Q: The target is a metallopeptidase family protein from the Terrabacteria group: MIDVSDDDFEELVDRGLRLIPRQLLDALDNVAIVVEDHNDEDPSILGLYHGVALTERSVEWPTFLPDKISIYKDALCRYCSTHDQLVEEVAVTVVHEIGHHFGIDDARLHELGWG

The starting nanobody, numbered sequentially like the target, is: EVQLVESGGGLVQPGGSLRLSCAASGFTISDYDVSWVRQAPGKGLEWIGRITFAGLYSYNPSLKSLVTISRDNSKNTLYLQMNSLRAEDTATYYCARADEPDPYVRPGSLDGLAYWGQGTTVTVSS

In silico complex, binder last:
Amino acid sequence: MIDVSDDDFEELVDRGLRLIPRQLLDALDNVAIVVEDHNDEDPSILGLYHGVALTERSVEWPTFLPDKISIYKDALCRYCSTHDQLVEEVAVTVVHEIGHHFGIDDARLHELGWG
Amino acid sequence: EVQLVESGGGLVQPGGSLRLSCAASGFTISDYDVSWVRQAPGKGLEWIGRITFAGLYSYNPSLKSLVTISRDNSKNTLYLQMNSLRAEDTATYYCARADEPDPYVRPGSLDGLAYWGQGTTVTVSS
């Protein structure tokens, strides 16, 4: 468990995102990465991809909800023991959400420079 | 040549909404930290928010409920959506790019913002 200010947490998150190969970050084109305190439904999760599937977008009701990946401060700070671990865990969390949302398996992630 | 051109300002009534655009040229907008900053008449610069080159969104806590930043990389453009506007939101709105992609600068700092647009003026008045 670590205790960090909101500003210091955002710096650690940005450092973590910089560990992700650019090709993987490009898969997130126009997807927001945001920090939140916790997930109300499950406070133990470290991150979550929120997206509006194309099948949910209606021509009669053209409402676009932005896709985002939430990174949960409370869960990450509870899970990690050091700042360096938190930086690495942010990268792991985001890559995990990318892989699950876009159907990218471990072999393909390795080809893109994650592994 | 690096350029940032803001547009979309104008006169709006209290409670109204505007979307500002910042068209970037001379660089790829996703390769740098790019920020929105505003200056009300007679006041100093106030940082609104930014997207880091790694894709992390940060906002001034005082403005977070008012604004949403977005980016369209295919158009090389940054946007600022403003809702529920008040008279105190009257200002010139600037977008600004970091000098370098690499050094992390704390949210809310104007340090390292080397390239600025000319700004677009928003007036919130009855």

A: Every structure and binding effect here is a computed estimate, plausible but not measured.

Q: What does L56Y do in the binder's CDR2?

A: It is predicted to diminish binding. Leu56 rests against the target's Glu10, Val13 and Asp14 on a helix and Ile33 on a strand. With tyrosine, the binder has no reliable placement, perhaps because a bulky ring with a polar tip fits poorly between the two. The starting design remains the incumbent, the best so far.

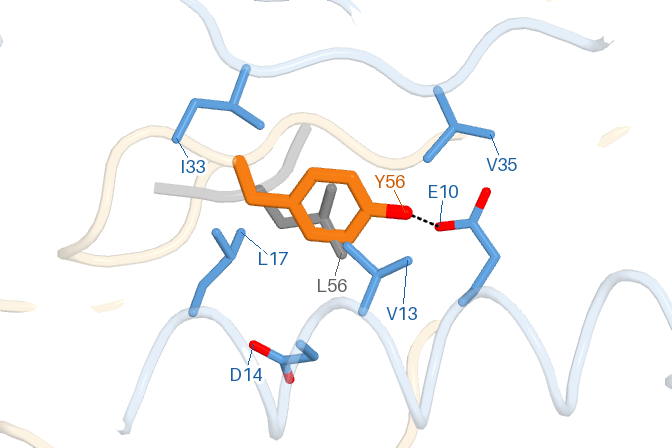
L56Y, with the old side chain gray, the new one orange, and target residues including Val13 and Ile33 blue. Dashes in these pictures mark polar contacts in a single prediction; the discussion ignores those that don't recur across predictions.

Q: What about D33S/Y57F/R106F, one mutation in each CDR?

A: Together they are predicted to diminish binding sharply. In the incumbent, Asp33 grazes the target's Arg18, Tyr57 lies against Ala32 and pairs its backbone with Ile33, and Arg106 forms salt bridges with Asp7 and Asp8. Losing that positive charge beside an acidic helix could be costly, but the new complex is too uncertain to single out a cause.

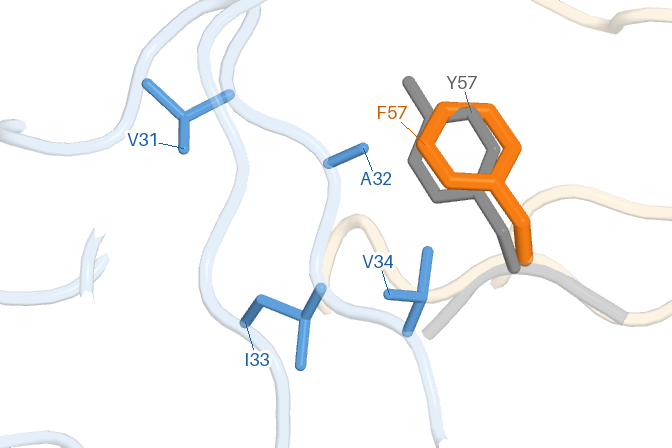
Y57F, overlaid on the earlier design's pose, beside target residues Val31 to Val34.

Q: And tryptophan in place of the leucine, L56W?

A: This is predicted to diminish binding greatly. Leucine's fit against the target's Val13 and Ile33 gives way to an ill-defined complex. Tryptophan is larger than tyrosine and fares worse, which suggests limited room.

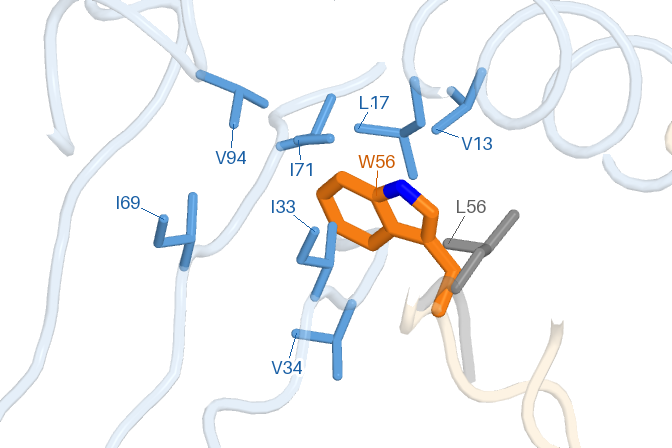
L56W, overlaid on the earlier design's pose, among target residues including Val13, Leu17 and Ile33.

Q: How does F53W in CDR2 fare?

A: Predicted binding is essentially unchanged. Either ring lies against the target's Arg18, as flat aromatic faces often do with arginine. The binder's Gly55 gains a backbone hydrogen bond to target Ile33, and its Pro107 meets Glu10, but without net benefit, so Phe53 stays.

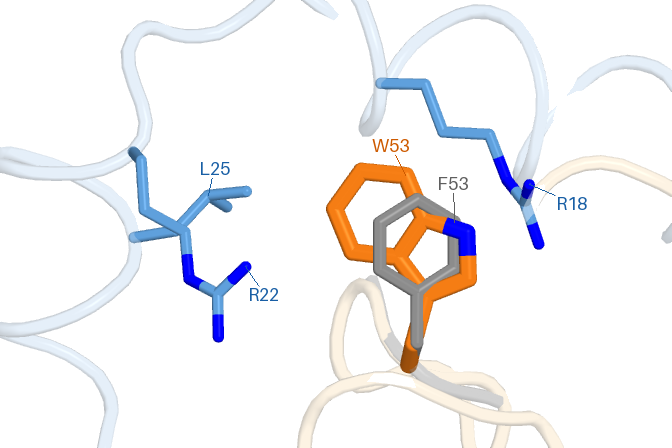
F53W beside the target's Arg18, Arg22 and Leu25.

Q: What happens with S58Y, further along CDR2?

A: It is predicted to diminish binding severely. Ser58 hydrogen-bonds to the target's Glu10, whereas the tyrosine design cannot be placed with confidence. Tyrosine also has a hydroxyl, but probably carries it too far out on too large a side chain.

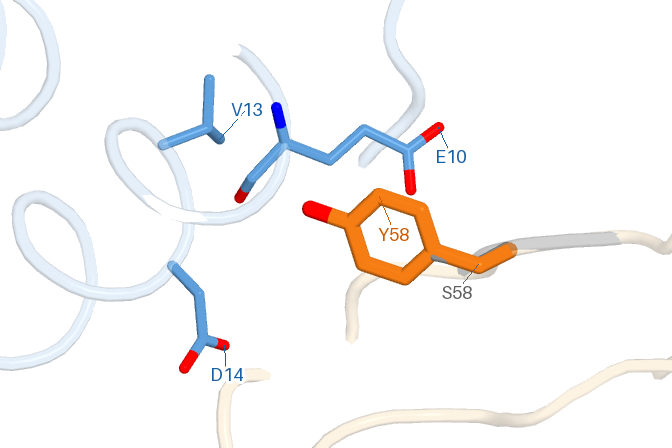
S58Y, overlaid on the earlier design's pose, near the target's Glu10, Val13 and Asp14.

Q: And Y57V, next door?

A: Valine is predicted to boost binding, and this design becomes the incumbent. Like tyrosine, it touches the target's Ala32 and pairs its backbone with Ile33. Valine favors extended strands, so it may steady CDR2 along the target's strand.

Elsewhere, the binder's Gly55 gains a backbone bond to Ile33, Arg50 a salt bridge with Glu10, and Ser70 a contact with Pro66. Its Thr52 and Pro101 lose hydrogen bonds to the target's Asp14 and Arg18, respectively, and Leu56 leaves Glu10.

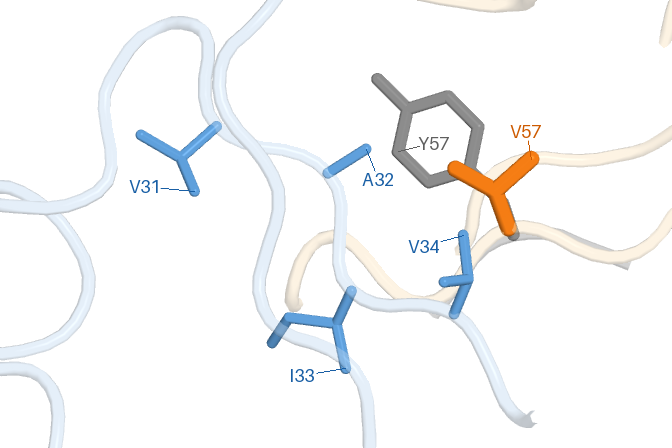
Y57V beside the target's Val31, Ala32, Ile33 and Val34.

Q: What does T52A/P103L/Y104F do on top of that?

A: The combination is predicted to boost binding, and all three mutations carry forward. In CDR3, Phe104 keeps tyrosine's contacts with the target's Glu11 and Asp14 and adds Glu10, plausibly lying along their carbon atoms. The binder's Thr52 and Pro103 only brush Asp14 and Arg18, and their replacements make no lasting contact.

Binder Phe53 gains the target's Leu17 and Leu25, and Leu56 gains Leu17. Lost are the binder's Asp31 salt bridge to Arg22, its Val57 contact with Ala32 and its Asp102 backbone bond to Arg18. Better hydrophobic packing may explain the gain, but no single mutation can take the credit.

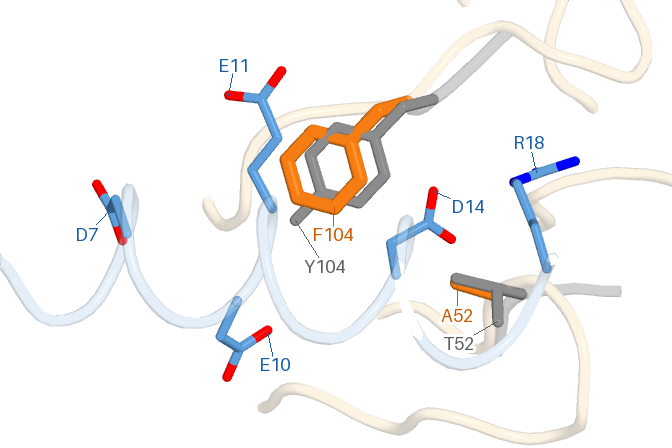
Y104F and T52A with target residues including Glu10, Glu11 and Asp14.

Q: How about A52T/A54L/D102N?

A: That set is predicted to diminish binding, so the incumbent stands. Thr52 just reaches the target's Asp14, and Leu54 adds Arg18 to alanine's contact with Leu17. Neutral Asn102 trades a salt bridge with Arg18 for a backbone hydrogen bond, while the binder's Phe53 and Leu56 lose their newly gained leucine contacts. Either the lost charge or crowding at position 54 could be responsible.

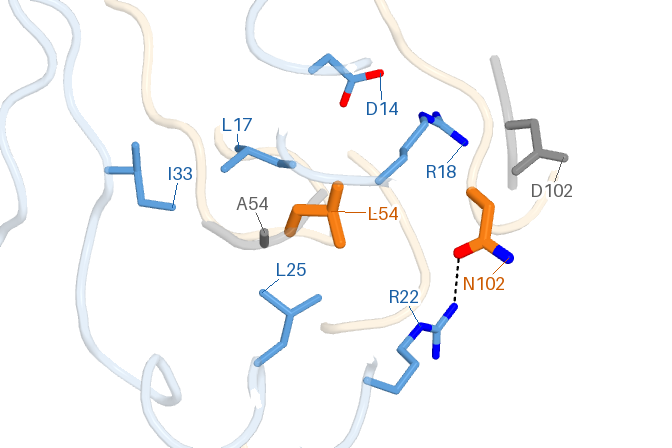
A54L and D102N with target residues including Leu17, Arg18 and Leu25.

Q: What does L56P do?

A: Proline is predicted to diminish binding drastically. Leu56 now sits against the target's Val13, Asp14, Leu17 and Ile33, and no dependable arrangement emerges with proline. It has less reach and restricts the backbone, which may also upset the strand pairing on either side.

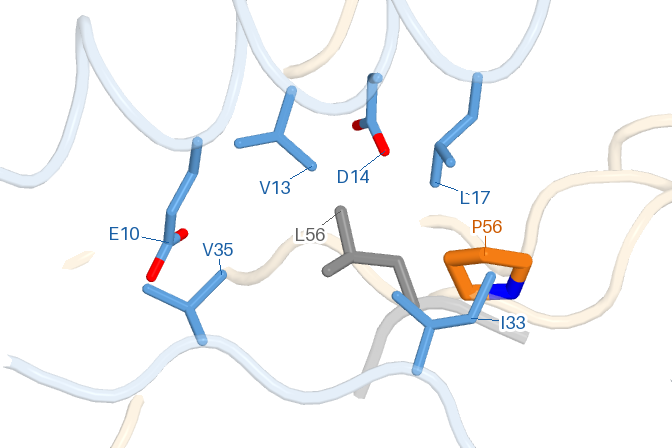
L56P among target residues including Val13, Leu17 and Ile33.

Q: And F53H/L56T/P107L?

A: These are predicted to diminish binding by a wide margin. In the incumbent, Phe53 covers the target's Leu17, Arg18 and Leu25, Leu56 spans helix and strand, and Pro107 touches Glu10. The new contacts cannot be trusted. Making two hydrophobic CDR2 residues more polar is a likely cost, though P107L may contribute.

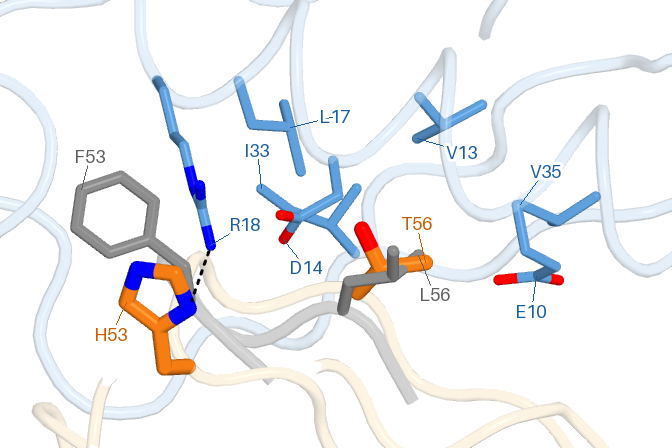
L56T and F53H with target residues including Val13, Leu17, Arg18 and Ile33.

Q: What comes of G55Y in CDR2?

A: It is predicted to leave binding about level. Tyr55 keeps glycine's backbone bond to the target's Ile33 and adds packing against Leu25 and Ile33. The binder's Asp31 regains Arg22, Val57 regains Ala32, and Thr68 meets Pro66. However, Phe53 loses the target's Leu17 and Leu25, and Leu56 loses Leu17. The exchanges seem to cancel, and Gly55 stays.

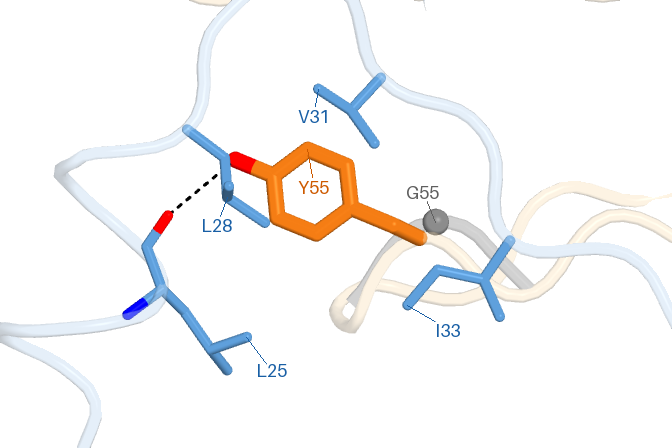
G55Y beside the target's Leu25, Leu28, Val31 and Ile33.

Q: What about A52T by itself?

A: Restoring threonine is predicted to boost binding, giving a new incumbent. Alanine has no stable contact and threonine only skims the target's Asp14, so direct contact explains little. Threonine may instead shape the loop. The binder's Ser30 gains a hydrogen bond and Asp31 a salt bridge to target Arg22, Ala54 takes over from Phe53 against Leu25, and Leu56 leaves Asp14.

This suggests that P103L/Y104F drives the earlier gain, and A54L/D102N the loss that follows it.

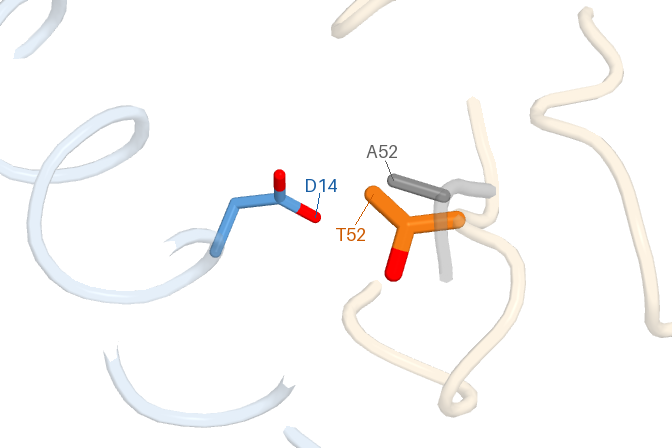
A52T beside the target's Asp14.

Q: How does P107G in CDR3 compare?

A: Binding is predicted to hold steady. Pro107 leans on the target's Glu10, while glycine makes only glancing contact with Asp7 and Glu10. The proline ring apparently contributes little, but the incumbent keeps it.

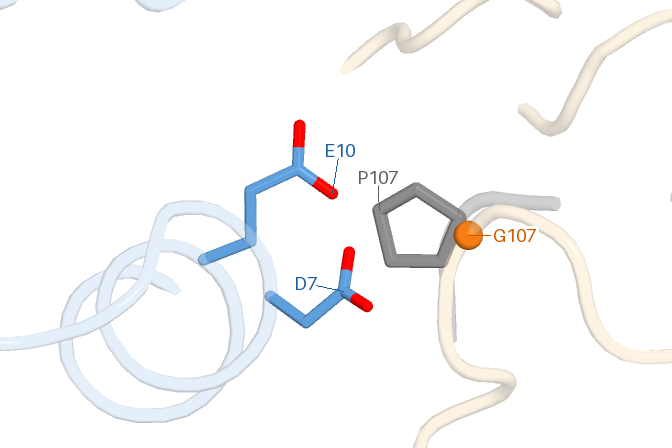
P107G near the target's Asp7 and Glu10.

Q: What does S58Y do in this incumbent?

A: Again it is predicted to diminish binding severely. Serine's hydrogen bond to the target's Glu10 gives way to a complex with no clear geometry. The same result in two backgrounds points to a local problem with tyrosine.

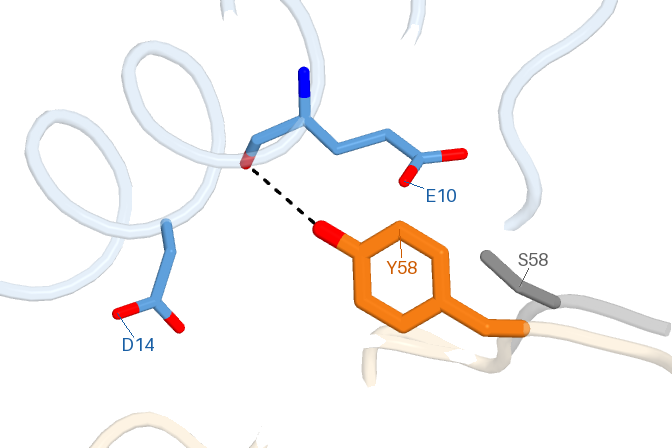
S58Y near the target's Glu10 and Asp14.

Q: And three neighbors at once, F53Y/A54K/G55A?

A: The trio is predicted to diminish binding and is not kept. Tyr53 holds the target's Arg18 but loses Leu17. Lys54 retains Leu17 and Leu25 and adds a hydrogen bond to the backbone of target Ile20, while Ala55 preserves the pairing with Ile33.

The binder's Arg19, Leu56 and Val57 gain contacts with Phe64, Asp14 and Ala32, respectively, and its Asp33 no longer sits close to the like-charged Asp14, though Phe104 loses Glu10. These mostly favorable-looking changes do not explain the result. Placing polar groups by the target's leucines may carry a cost.

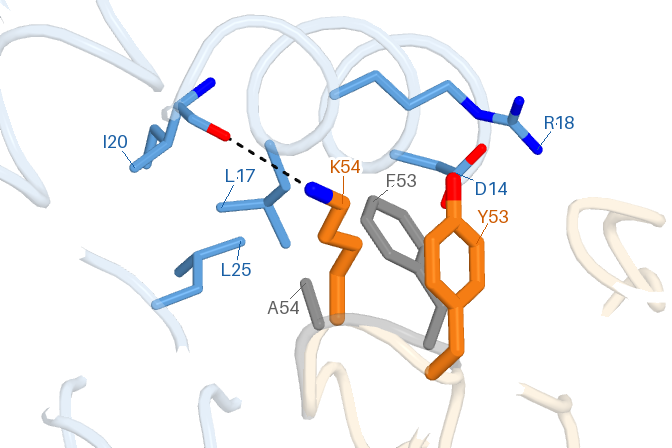
A54K and F53Y with target residues including Leu17, Arg18, Ile20 and Leu25.

Q: What about S58N?

A: Asparagine is predicted to diminish binding greatly. It hydrogen-bonds to the target's Glu10 as serine does, but the binder's Arg50 loses its salt bridge to that glutamate. Relief of the repulsion between binder Asp33 and target Asp14 evidently does not compensate. Taken with S58Y, this suggests that position 58 must be small, perhaps so that it can share Glu10 with Arg50.

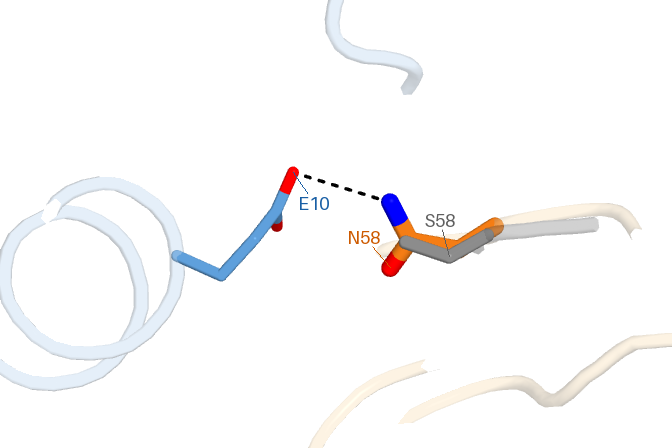
S58N beside the target's Glu10.

Q: How does D33N/F53Y/L56Y fare?

A: It is predicted to diminish binding heavily. Neutralizing Asp33 might ease repulsion from the target's Asp14, but the design also alters Phe53, which lies on Leu17 and Arg18, and Leu56, which lies on Val13 and Ile33. No convincing complex results. L56Y is a suspect because it is unfavorable alone in the starting design, though the others may add to the loss.

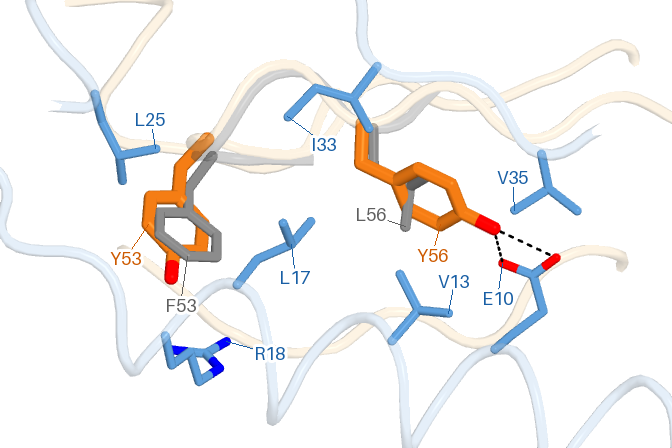
L56Y and F53Y with target residues including Val13, Leu17, Arg18 and Ile33.

Q: And S30Y in CDR1?

A: Little change in binding is predicted. Serine's side-chain and backbone hydrogen bonds to the target's Arg22 give way to tyrosine resting against that arginine, and the binder's Asp31 loses its salt bridge there. Packing seems to substitute for polar contact, and the incumbent stays.

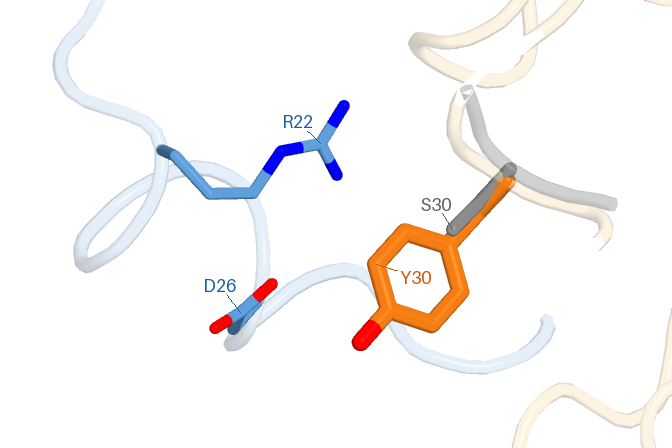
S30Y near the target's Arg22 and Asp26.

Q: Which design ranks best overall?

A: The one carrying Y57V/P103L/Y104F, a combination predicted to boost binding greatly over the start, with a confidently modelled interface. Its sequence is: EVQLVESGGGLVQPGGSLRLSCAASGFTISDYDVSWVRQAPGKGLEWIGRITFAGLVSYNPSLKSLVTISRDNSKNTLYLQMNSLRAEDTATYYCARADEPDLFVRPGSLDGLAYWGQGTTVTVSS

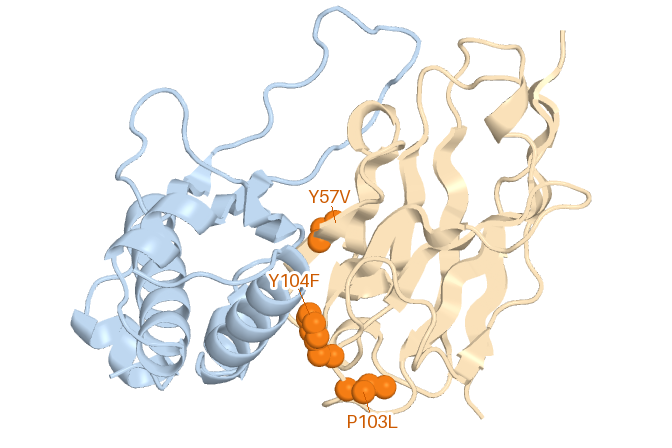
The whole final complex, with the target pale blue, the binder pale orange, and side chains that differ from the start as orange spheres.

Q: What does this target want from a binder?

A: The predictions favor a CDR2 that pairs with the target's Ile33 through the backbones of positions 55 and 57, with valine preferred to tyrosine at 57. They favor leucine at 56 against Val13 and Ile33, a small serine at 58 sharing Glu10 with binder Arg50, and threonine over alanine at 52. Phenylalanine or tryptophan at 53 suits the target's Arg18, and the best design keeps alanine at 54 by Leu17 and Leu25.

Around that core, the binder's Phe104 and Arg106 meet the helix's acidic residues, although Phe104 is never assessed apart from Leu103. CDR1 engages the target's Arg22. Binder positions 30, 55 and 107 each tolerate a very different residue.

The predictions argue against aromatics or proline at 56 and larger side chains at 58. Less certainly, since the evidence comes from combined mutations, they also disfavor bulk at 54 and removing the charge at 106.